# Nanobody swaps against a Fibrisoma thioredoxin-like protein

The target is a thioredoxin-like fold domain-containing protein from Fibrisoma.

Target sequence: MVELIEFGDFMCPGCRKARQPLLAILSRFDSQVNYRYRHFPNRQQSESWLAAVAVEAARRQGKFWPMYHSLFAQRSLCLDNLSALAVQLGLDVNRFLDDLQDERVYHRIEDDQRAGLLLEVSTTPTLVIDGLRFHGGLTQARLIPLIRQHIRRTTAPVLDTVNRSTGQVHWGDTVQ

Starting nanobody, numbered sequentially along its chain: EVQLVESGGGLVQAGGSLRLSCVASGITVSKAILAWYRQPPGNERDWVATILGRLTEYADSVKGRFTVSRDNAKNTLYLQMNSLEPEDTATYYCWDYRHRIWGQGTLVTVSS

Computed backbone of the complex, before any changes:
Amino acid sequence: MVELIEFGDFMCPGCRKARQPLLAILSRFDSQVNYRYRHFPNRQQSESWLAAVAVEAARRQGKFWPMYHSLFAQRSLCLDNLSALAVQLGLDVNRFLDDLQDERVYHRIEDDQRAGLLLEVSTTPTLVIDGLRFHGGLTQARLIPLIRQHIRRTTAPVLDTVNRSTGQVHWGDTVQ
Amino acid sequence: EVQLVESGGGLVQAGGSLRLSCVASGITVSKAILAWYRQPPGNERDWVATILGRLTEYADSVKGRFTVSRDNAKNTLYLQMNSLEPEDTATYYCWDYRHRIWGQGTLVTVSS
Repeated sequence: MVELIEFGDFMCPGCRKARQPLLAILSRFDSQVNYRYRHFPNRQQSESWLAAVAVEAARRQGKFWPMYHSLFAQRSLCLDNLSALAVQLGLDVNRFLDDLQDERVYHRIEDDQRAGLLLEVSTTPTLVIDGLRFHGGLTQARLIPLIRQHIRRTTAPVLDTVNRSTGQVHWGDTVQ
Repeated sequence: EVQLVESGGGLVQAGGSLRLSCVASGITVSKAILAWYRQPPGNERDWVATILGRLTEYADSVKGRFTVSRDNAKNTLYLQMNSLEPEDTATYYCWDYRHRIWGQGTLVTVSS
């Protein structure tokens, strides 16, 4: 199984532009690719941080992927539209608001950003495919051949090391 | 019984500075979702700033000029307003998001 990690920011124009191409790729490779989203918010943009916090707060109630998709659909972000999203997704809104202030949520985001910095991530989106950074635009034409190559390597004789998991909780089979 | 009491408003010349205070009782400011709003004469209340955990957010019209902060020991929310403009003239309110409680407001008048 090929590990695909995206370092992303919900308010980044590049990440938003890449959503449909990336989701199409994930659908195409389904069970052959293990997709993980890791936070790399622009700390100078309050909405970027708030979006990362909101999706992690939603994860604590088992709604990471619904919130992930909803956040990429927002044109702007404020507390009122996050509360409305929490209602729409069936979250316990009081618990959601508490978790927006929970240091464990903040630490998870900071851990992701630190991991990105150690991998020399400087822009979003950045894809890491089986531990190797992908350079260039996130298009199907560029990514499909590369992912197929990594799938063939993963099915080769077991002389290779398994790439380190980054400690994910995700919805895998509900991305459609 | 949540109460919010604003103070620090007054008359100031354009380019000046002013610090507003919002003293809270019945809630703990360090754990609250708090905001500043303002109501210009004859207009509706406009959002100014929000503090939520480590996050602070500002309306575009005040970004870079206004700073929100907390003093947990005094259970007080502050709004530091710099480079004031006549368009900043308004009654300023603090607001607790979870209890939906407004303070009474404090008037800021910026003379041109």

Every structure and binding outcome here is a computed prediction, not a measurement.

## 1. R54->V/R98->N

Is R54->V/R98->N expected to improve binding, or is it a liability?

Prediction: It's a major liability. In the parent, here the starting design, binder R54 in CDR2 forms salt bridges with target E103 and E110, and binder R98 in CDR3 forms one with target D98. Neither replacement is charged, and the candidate cannot be placed reliably. Lost charge pairing is a likely cause, though neither swap can be blamed individually.

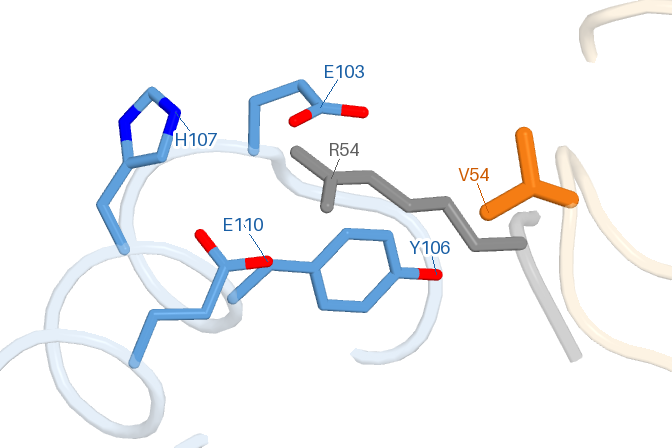
R54->V laid onto the parent's pose, with the old side chain gray, the new one orange, and target E103, Y106, H107 and E110 blue. The close-ups each come from a single predicted structure, whose polar contacts are dashed; the text follows the consensus of the predictions, so the two can differ.

## 2. G53->S/L55->T

Is the G53->S/L55->T candidate modelled as a stronger or weaker binder than the parent?

Prediction: Weaker. Binder G53 only grazes target Q101 and Y106, while binder L55 rests against target S46, W49 and L50. Both swaps introduce hydroxyl groups, and threonine offers less hydrophobic surface than leucine. The candidate's placement is uncertain, leaving each swap's role unresolved.

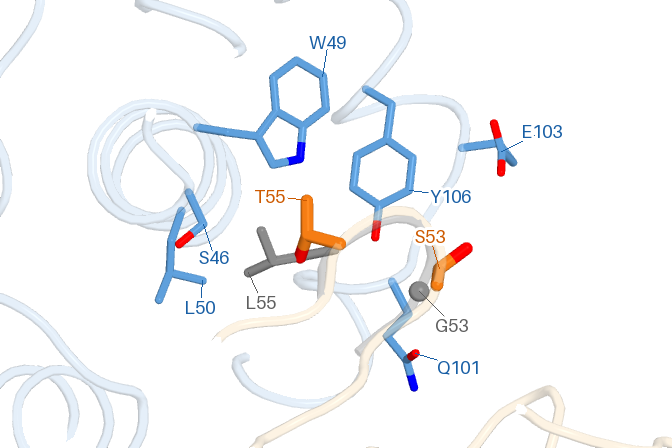
G53->S/L55->T with target S46, W49, L50, Q101, E103 and Y106.

## 3. K31->Q

Does K31->Q leave the target bound more firmly in the model than the parent does?

Prediction: No, less firmly. Binder K31 in CDR1 makes a backbone hydrogen bond to target Q101. Glutamine could in principle keep such a bond, yet no dependable binding geometry emerges. The contacts do not explain this result.

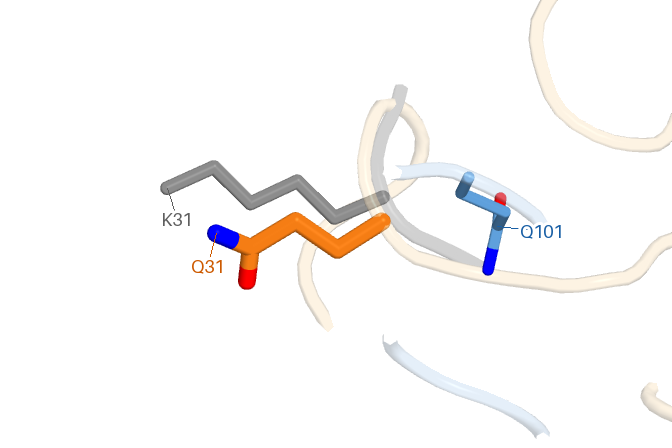
K31->Q with target Q101.

## 4. G53->Y

Say G53->Y goes into the binder. Gain, loss, or no real change in predicted binding?

Prediction: Gain. Where glycine hardly reached the target, binder Y53 lies against target Q101, E103 and Y106. Binder I33 also picks up target Q101, and binder L55 trades target S46 for Y106. The ring's broad surface plausibly outweighs the loss of binder R54's salt bridge to target E103. This candidate becomes the parent.

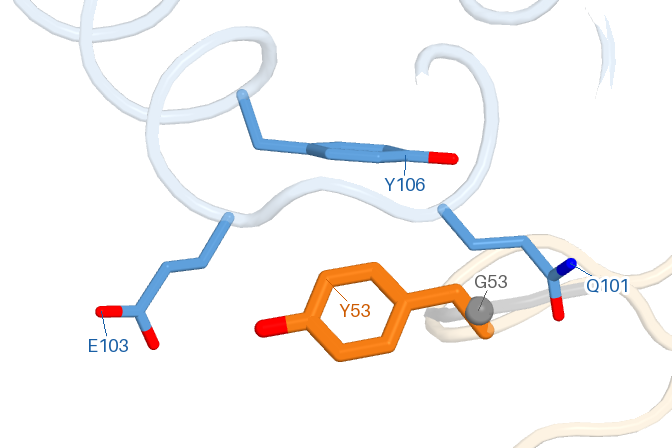
G53->Y with target Q101, E103 and Y106.

## 5. L55->F

What consequence does L55->F have for computed binding?

Prediction: Binding becomes much weaker. Binder L55 contacts target W49, L50 and Y106, whereas phenylalanine misses L50. Binder L52 also stops packing against target Q101, and binder T56 loses its backbone hydrogen bond to target S46. New contacts from binder I33 and Y53 do not compensate, suggesting that the ring is too bulky here and unsettles CDR2.

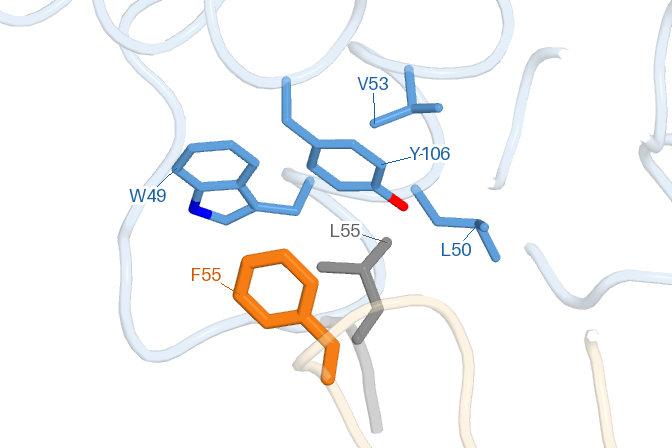
L55->F with target W49, L50, V53 and Y106.

## 6. L55->T

Does L55->T alone improve modelled binding, or is it a liability?

Prediction: It's a serious liability. No convincing complex forms in the model. Threonine is shorter and more polar than leucine, so it probably covers the hydrophobic patch of target W49, L50 and Y106 poorly. This swap may also have hurt candidate 2, although that had a different parent.

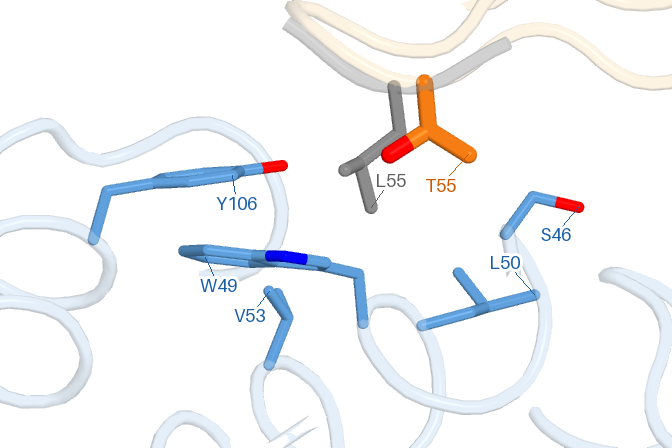
L55->T with target S46, W49, L50, V53 and Y106.

## 7. L55->N

Is the L55->N candidate expected to be a stronger or weaker binder than the parent?

Prediction: Far weaker. Its position on the target is unresolved. Asparagine resembles leucine in outline, but its amide needs hydrogen-bond partners. The largely nonpolar surface of target W49, L50 and Y106 likely offers too few to repay stripping water from it.

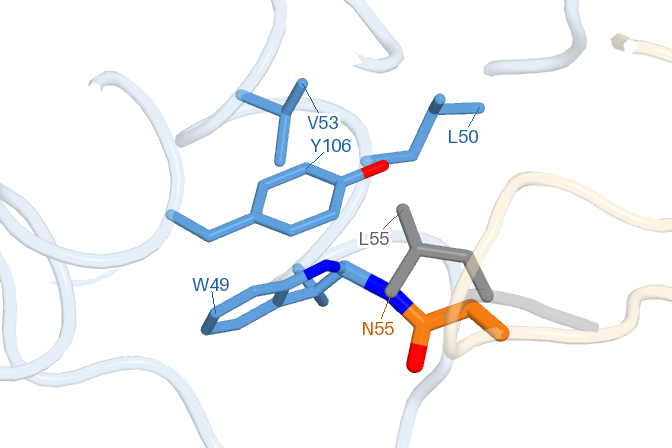
L55->N with target W49, L50, V53 and Y106.

## 8. L52->N/R98->V

Is the target predicted to be held more firmly after L52->N/R98->V?

Prediction: No, much less firmly. Binder L52 sits against target L100 and Q101, while binder R98 leans on target L97 and pairs with target D98. The swaps make a hydrophobic contact polar and remove a charge, and the candidate has no trustworthy placement. Either change, or both, could be responsible.

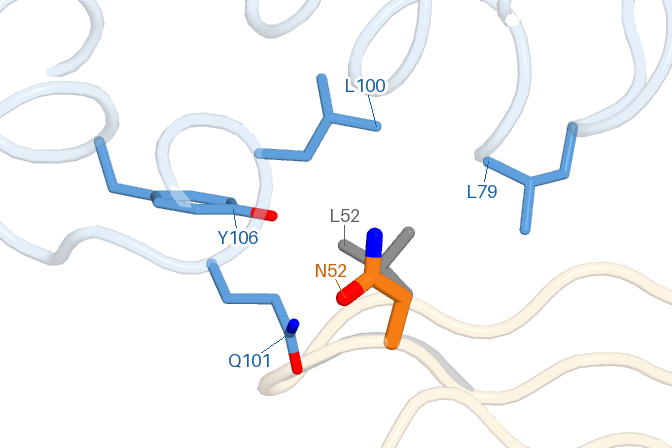
L52->N laid onto the parent's pose, with target L79, L100, Q101 and Y106.

## 9. L52->I/L55->I

Suppose the binder carries L52->I/L55->I. Gain, loss, or no real change in computed binding?

Prediction: Gain. Binder I52 keeps target L100, gives up Q101 and adds a backbone hydrogen bond to target Y106. Binder I55 keeps target W49, L50 and Y106 and also reaches target V53, while binder E57 stops packing against target S46. Isoleucine preserves hydrophobicity with different branching, which may fit more snugly, but neither swap can be credited alone. Both carry forward into the new parent.

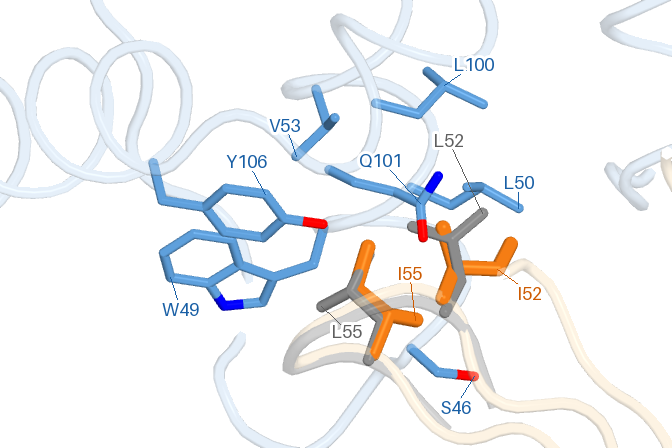
L52->I/L55->I with target W49, L50, V53, L100, Q101 and Y106.

## 10. R98->P

What does R98->P do to predicted binding?

Prediction: Binding becomes much weaker. Proline cannot reproduce binder R98's salt bridge to target D98 and has less reach toward target L97. Its ring also restricts the backbone and could distort CDR3. Without a reliable model of the complex, these explanations cannot be separated.

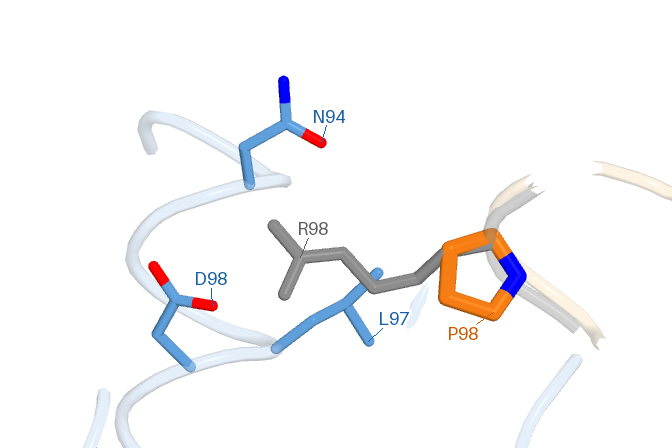
R98->P laid onto the parent's pose, with target N94, L97 and D98.

## 11. I33->R

Is I33->R predicted to improve binding, or is it a liability?

Prediction: It's a severe liability. Binder I33 in CDR1 nestles against target L79, L97 and Q101, whereas the arginine candidate cannot be positioned with confidence. A long, charged side chain is probably hard to accommodate beside those leucines.

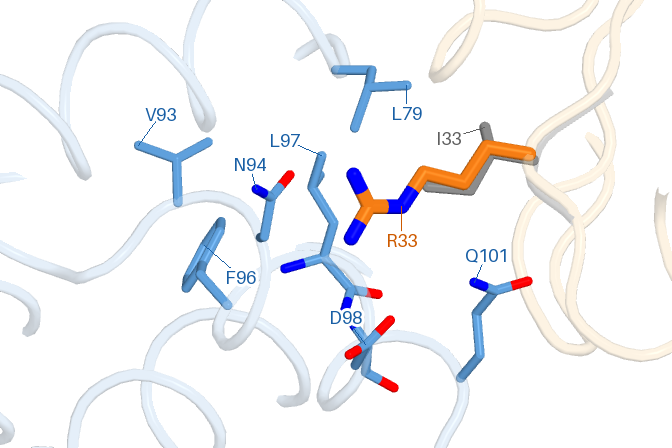
I33->R laid onto the parent's pose, with target residues including L79, F96, L97 and Q101.

## 12. Y53->Q

Is the Y53->Q candidate computed to be a stronger or weaker binder than the parent?

Prediction: Weaker. Binder Q53 still touches target Q101 and Y106 and adds a backbone hydrogen bond to Q101, but loses contact with target E103. Binder K31's backbone bond to target Q101 disappears, while binder E57 gains a hydrogen bond to target S46. A flexible amide seems a poor substitute for the broad ring.

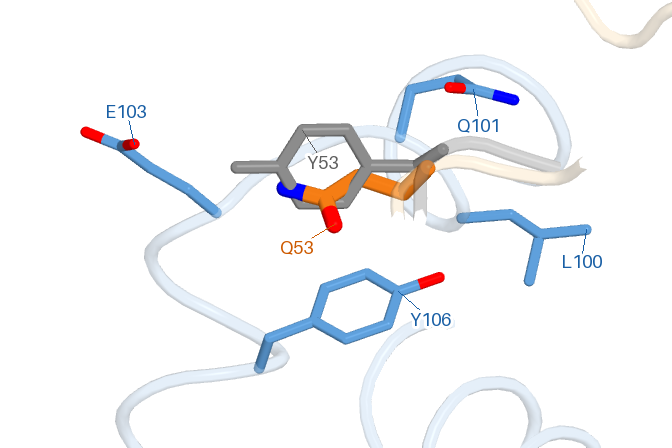
Y53->Q with target L100, Q101, E103 and Y106.

## 13. Y53->L/R54->M

Does Y53->L/R54->M leave the modelled target bound more firmly than the parent does?

Prediction: No, less firmly. Binder L53 meets target Q101, E103 and Y106, as tyrosine does. Binder M54 stays against target Y106 but lacks arginine's salt bridge to target E110. That loss is a plausible cause, although leucine's smaller surface could also matter.

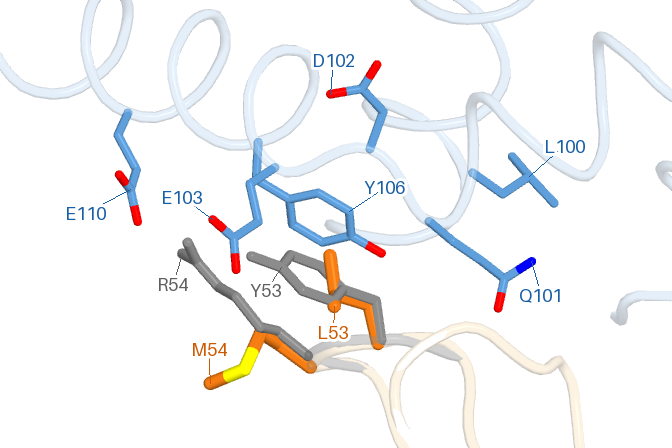
Y53->L/R54->M with target residues including Q101, E103, Y106 and E110.

## 14. Y53->G

Say Y53->G restores the starting residue. Gain, loss, or no real change in expected binding?

Prediction: Loss. Packing against target Q101, E103 and Y106 gives way to a backbone hydrogen bond to Q101, and binder I33 loses touch with that residue. Binder R54 regains its salt bridge to target E103 and its backbone bond to target Y106. As in candidate 4, the ring appears to be worth more than these polar contacts.

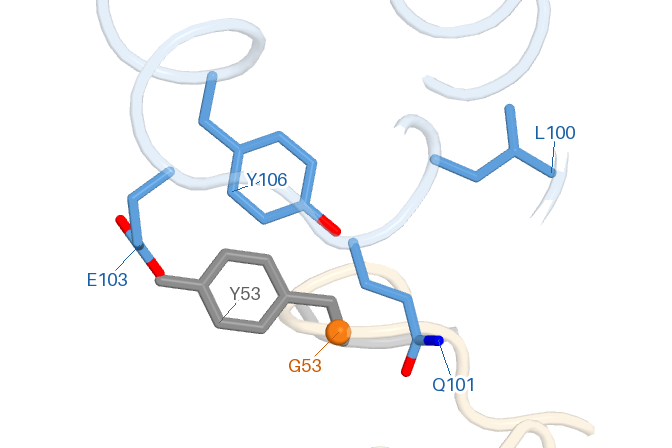
Y53->G with target L100, Q101, E103 and Y106.

## 15. E57->L

What consequence does E57->L have for modelled binding?

Prediction: Binding becomes stronger. Binder E57 merely brushes target S46, E47, L50 and L77, while leucine settles against S46 and E47. Closer packing and removal of a negative charge near target E47 may both help, despite binder I52 losing its backbone bond to target Y106. The swap is kept.

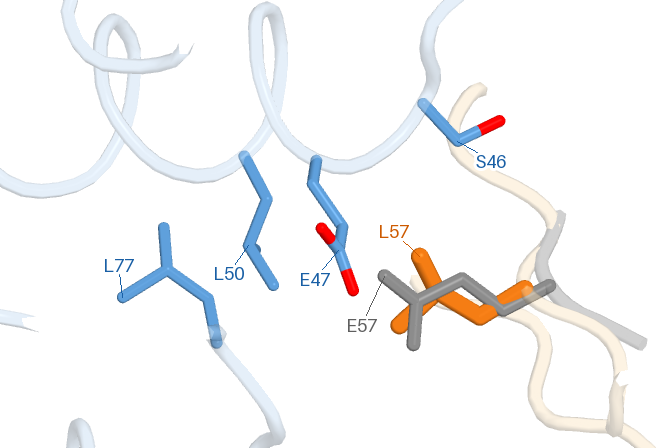
E57->L with target S46, E47, L50 and L77.

## What the predictions favor

The best design is candidate 15, which carries L52->I/G53->Y/L55->I/E57->L. Its interface is confidently modelled, and it is predicted to bind far better than the start.

Final sequence: EVQLVESGGGLVQAGGSLRLSCVASGITVSKAILAWYRQPPGNERDWVATIIYRITLYADSVKGRFTVSRDNAKNTLYLQMNSLEPEDTATYYCWDYRHRIWGQGTLVTVSS

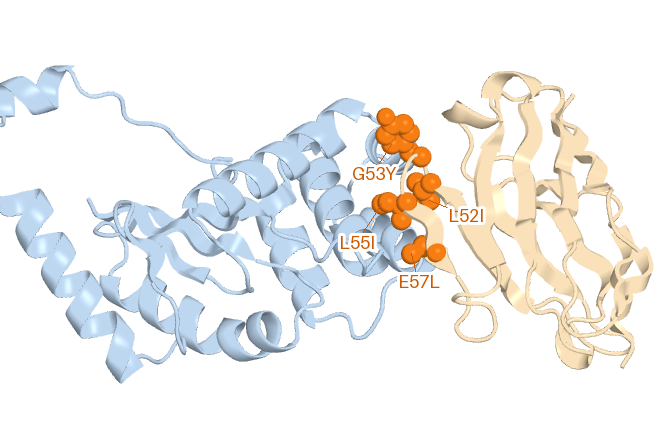
The final complex, with the target pale blue, the binder pale orange and side chains that differ from the start as orange spheres.

On this helical site, the predictions favor close hydrophobic packing, largely from CDR2, supported by salt bridges. Binder position 55 suits leucine or isoleucine against target W49, L50 and Y106. Tyrosine is the preferred residue among those tried at binder 53, spanning target Q101, E103 and Y106, and leucine does better than glutamate at binder 57, beside target S46 and E47. Binder I33 and I52 together cover target L79, L97 and L100.

Binder R54 and R98 pair with target E110 and D98, respectively. Every candidate replacing either is predicted to be weaker, though R54 is never swapped alone. Binder K31 and T56 make backbone hydrogen bonds to target Q101 and S46, and binder Y97 rests on target L79 and L97 while hydrogen bonding to target D80 and S83. Alternatives to binder T56 and Y97 are untested.

In the binder, the predictions argue against phenylalanine or small polar residues at 55, glycine or glutamine at 53, arginine at 33, glutamine at 31 and proline at 98.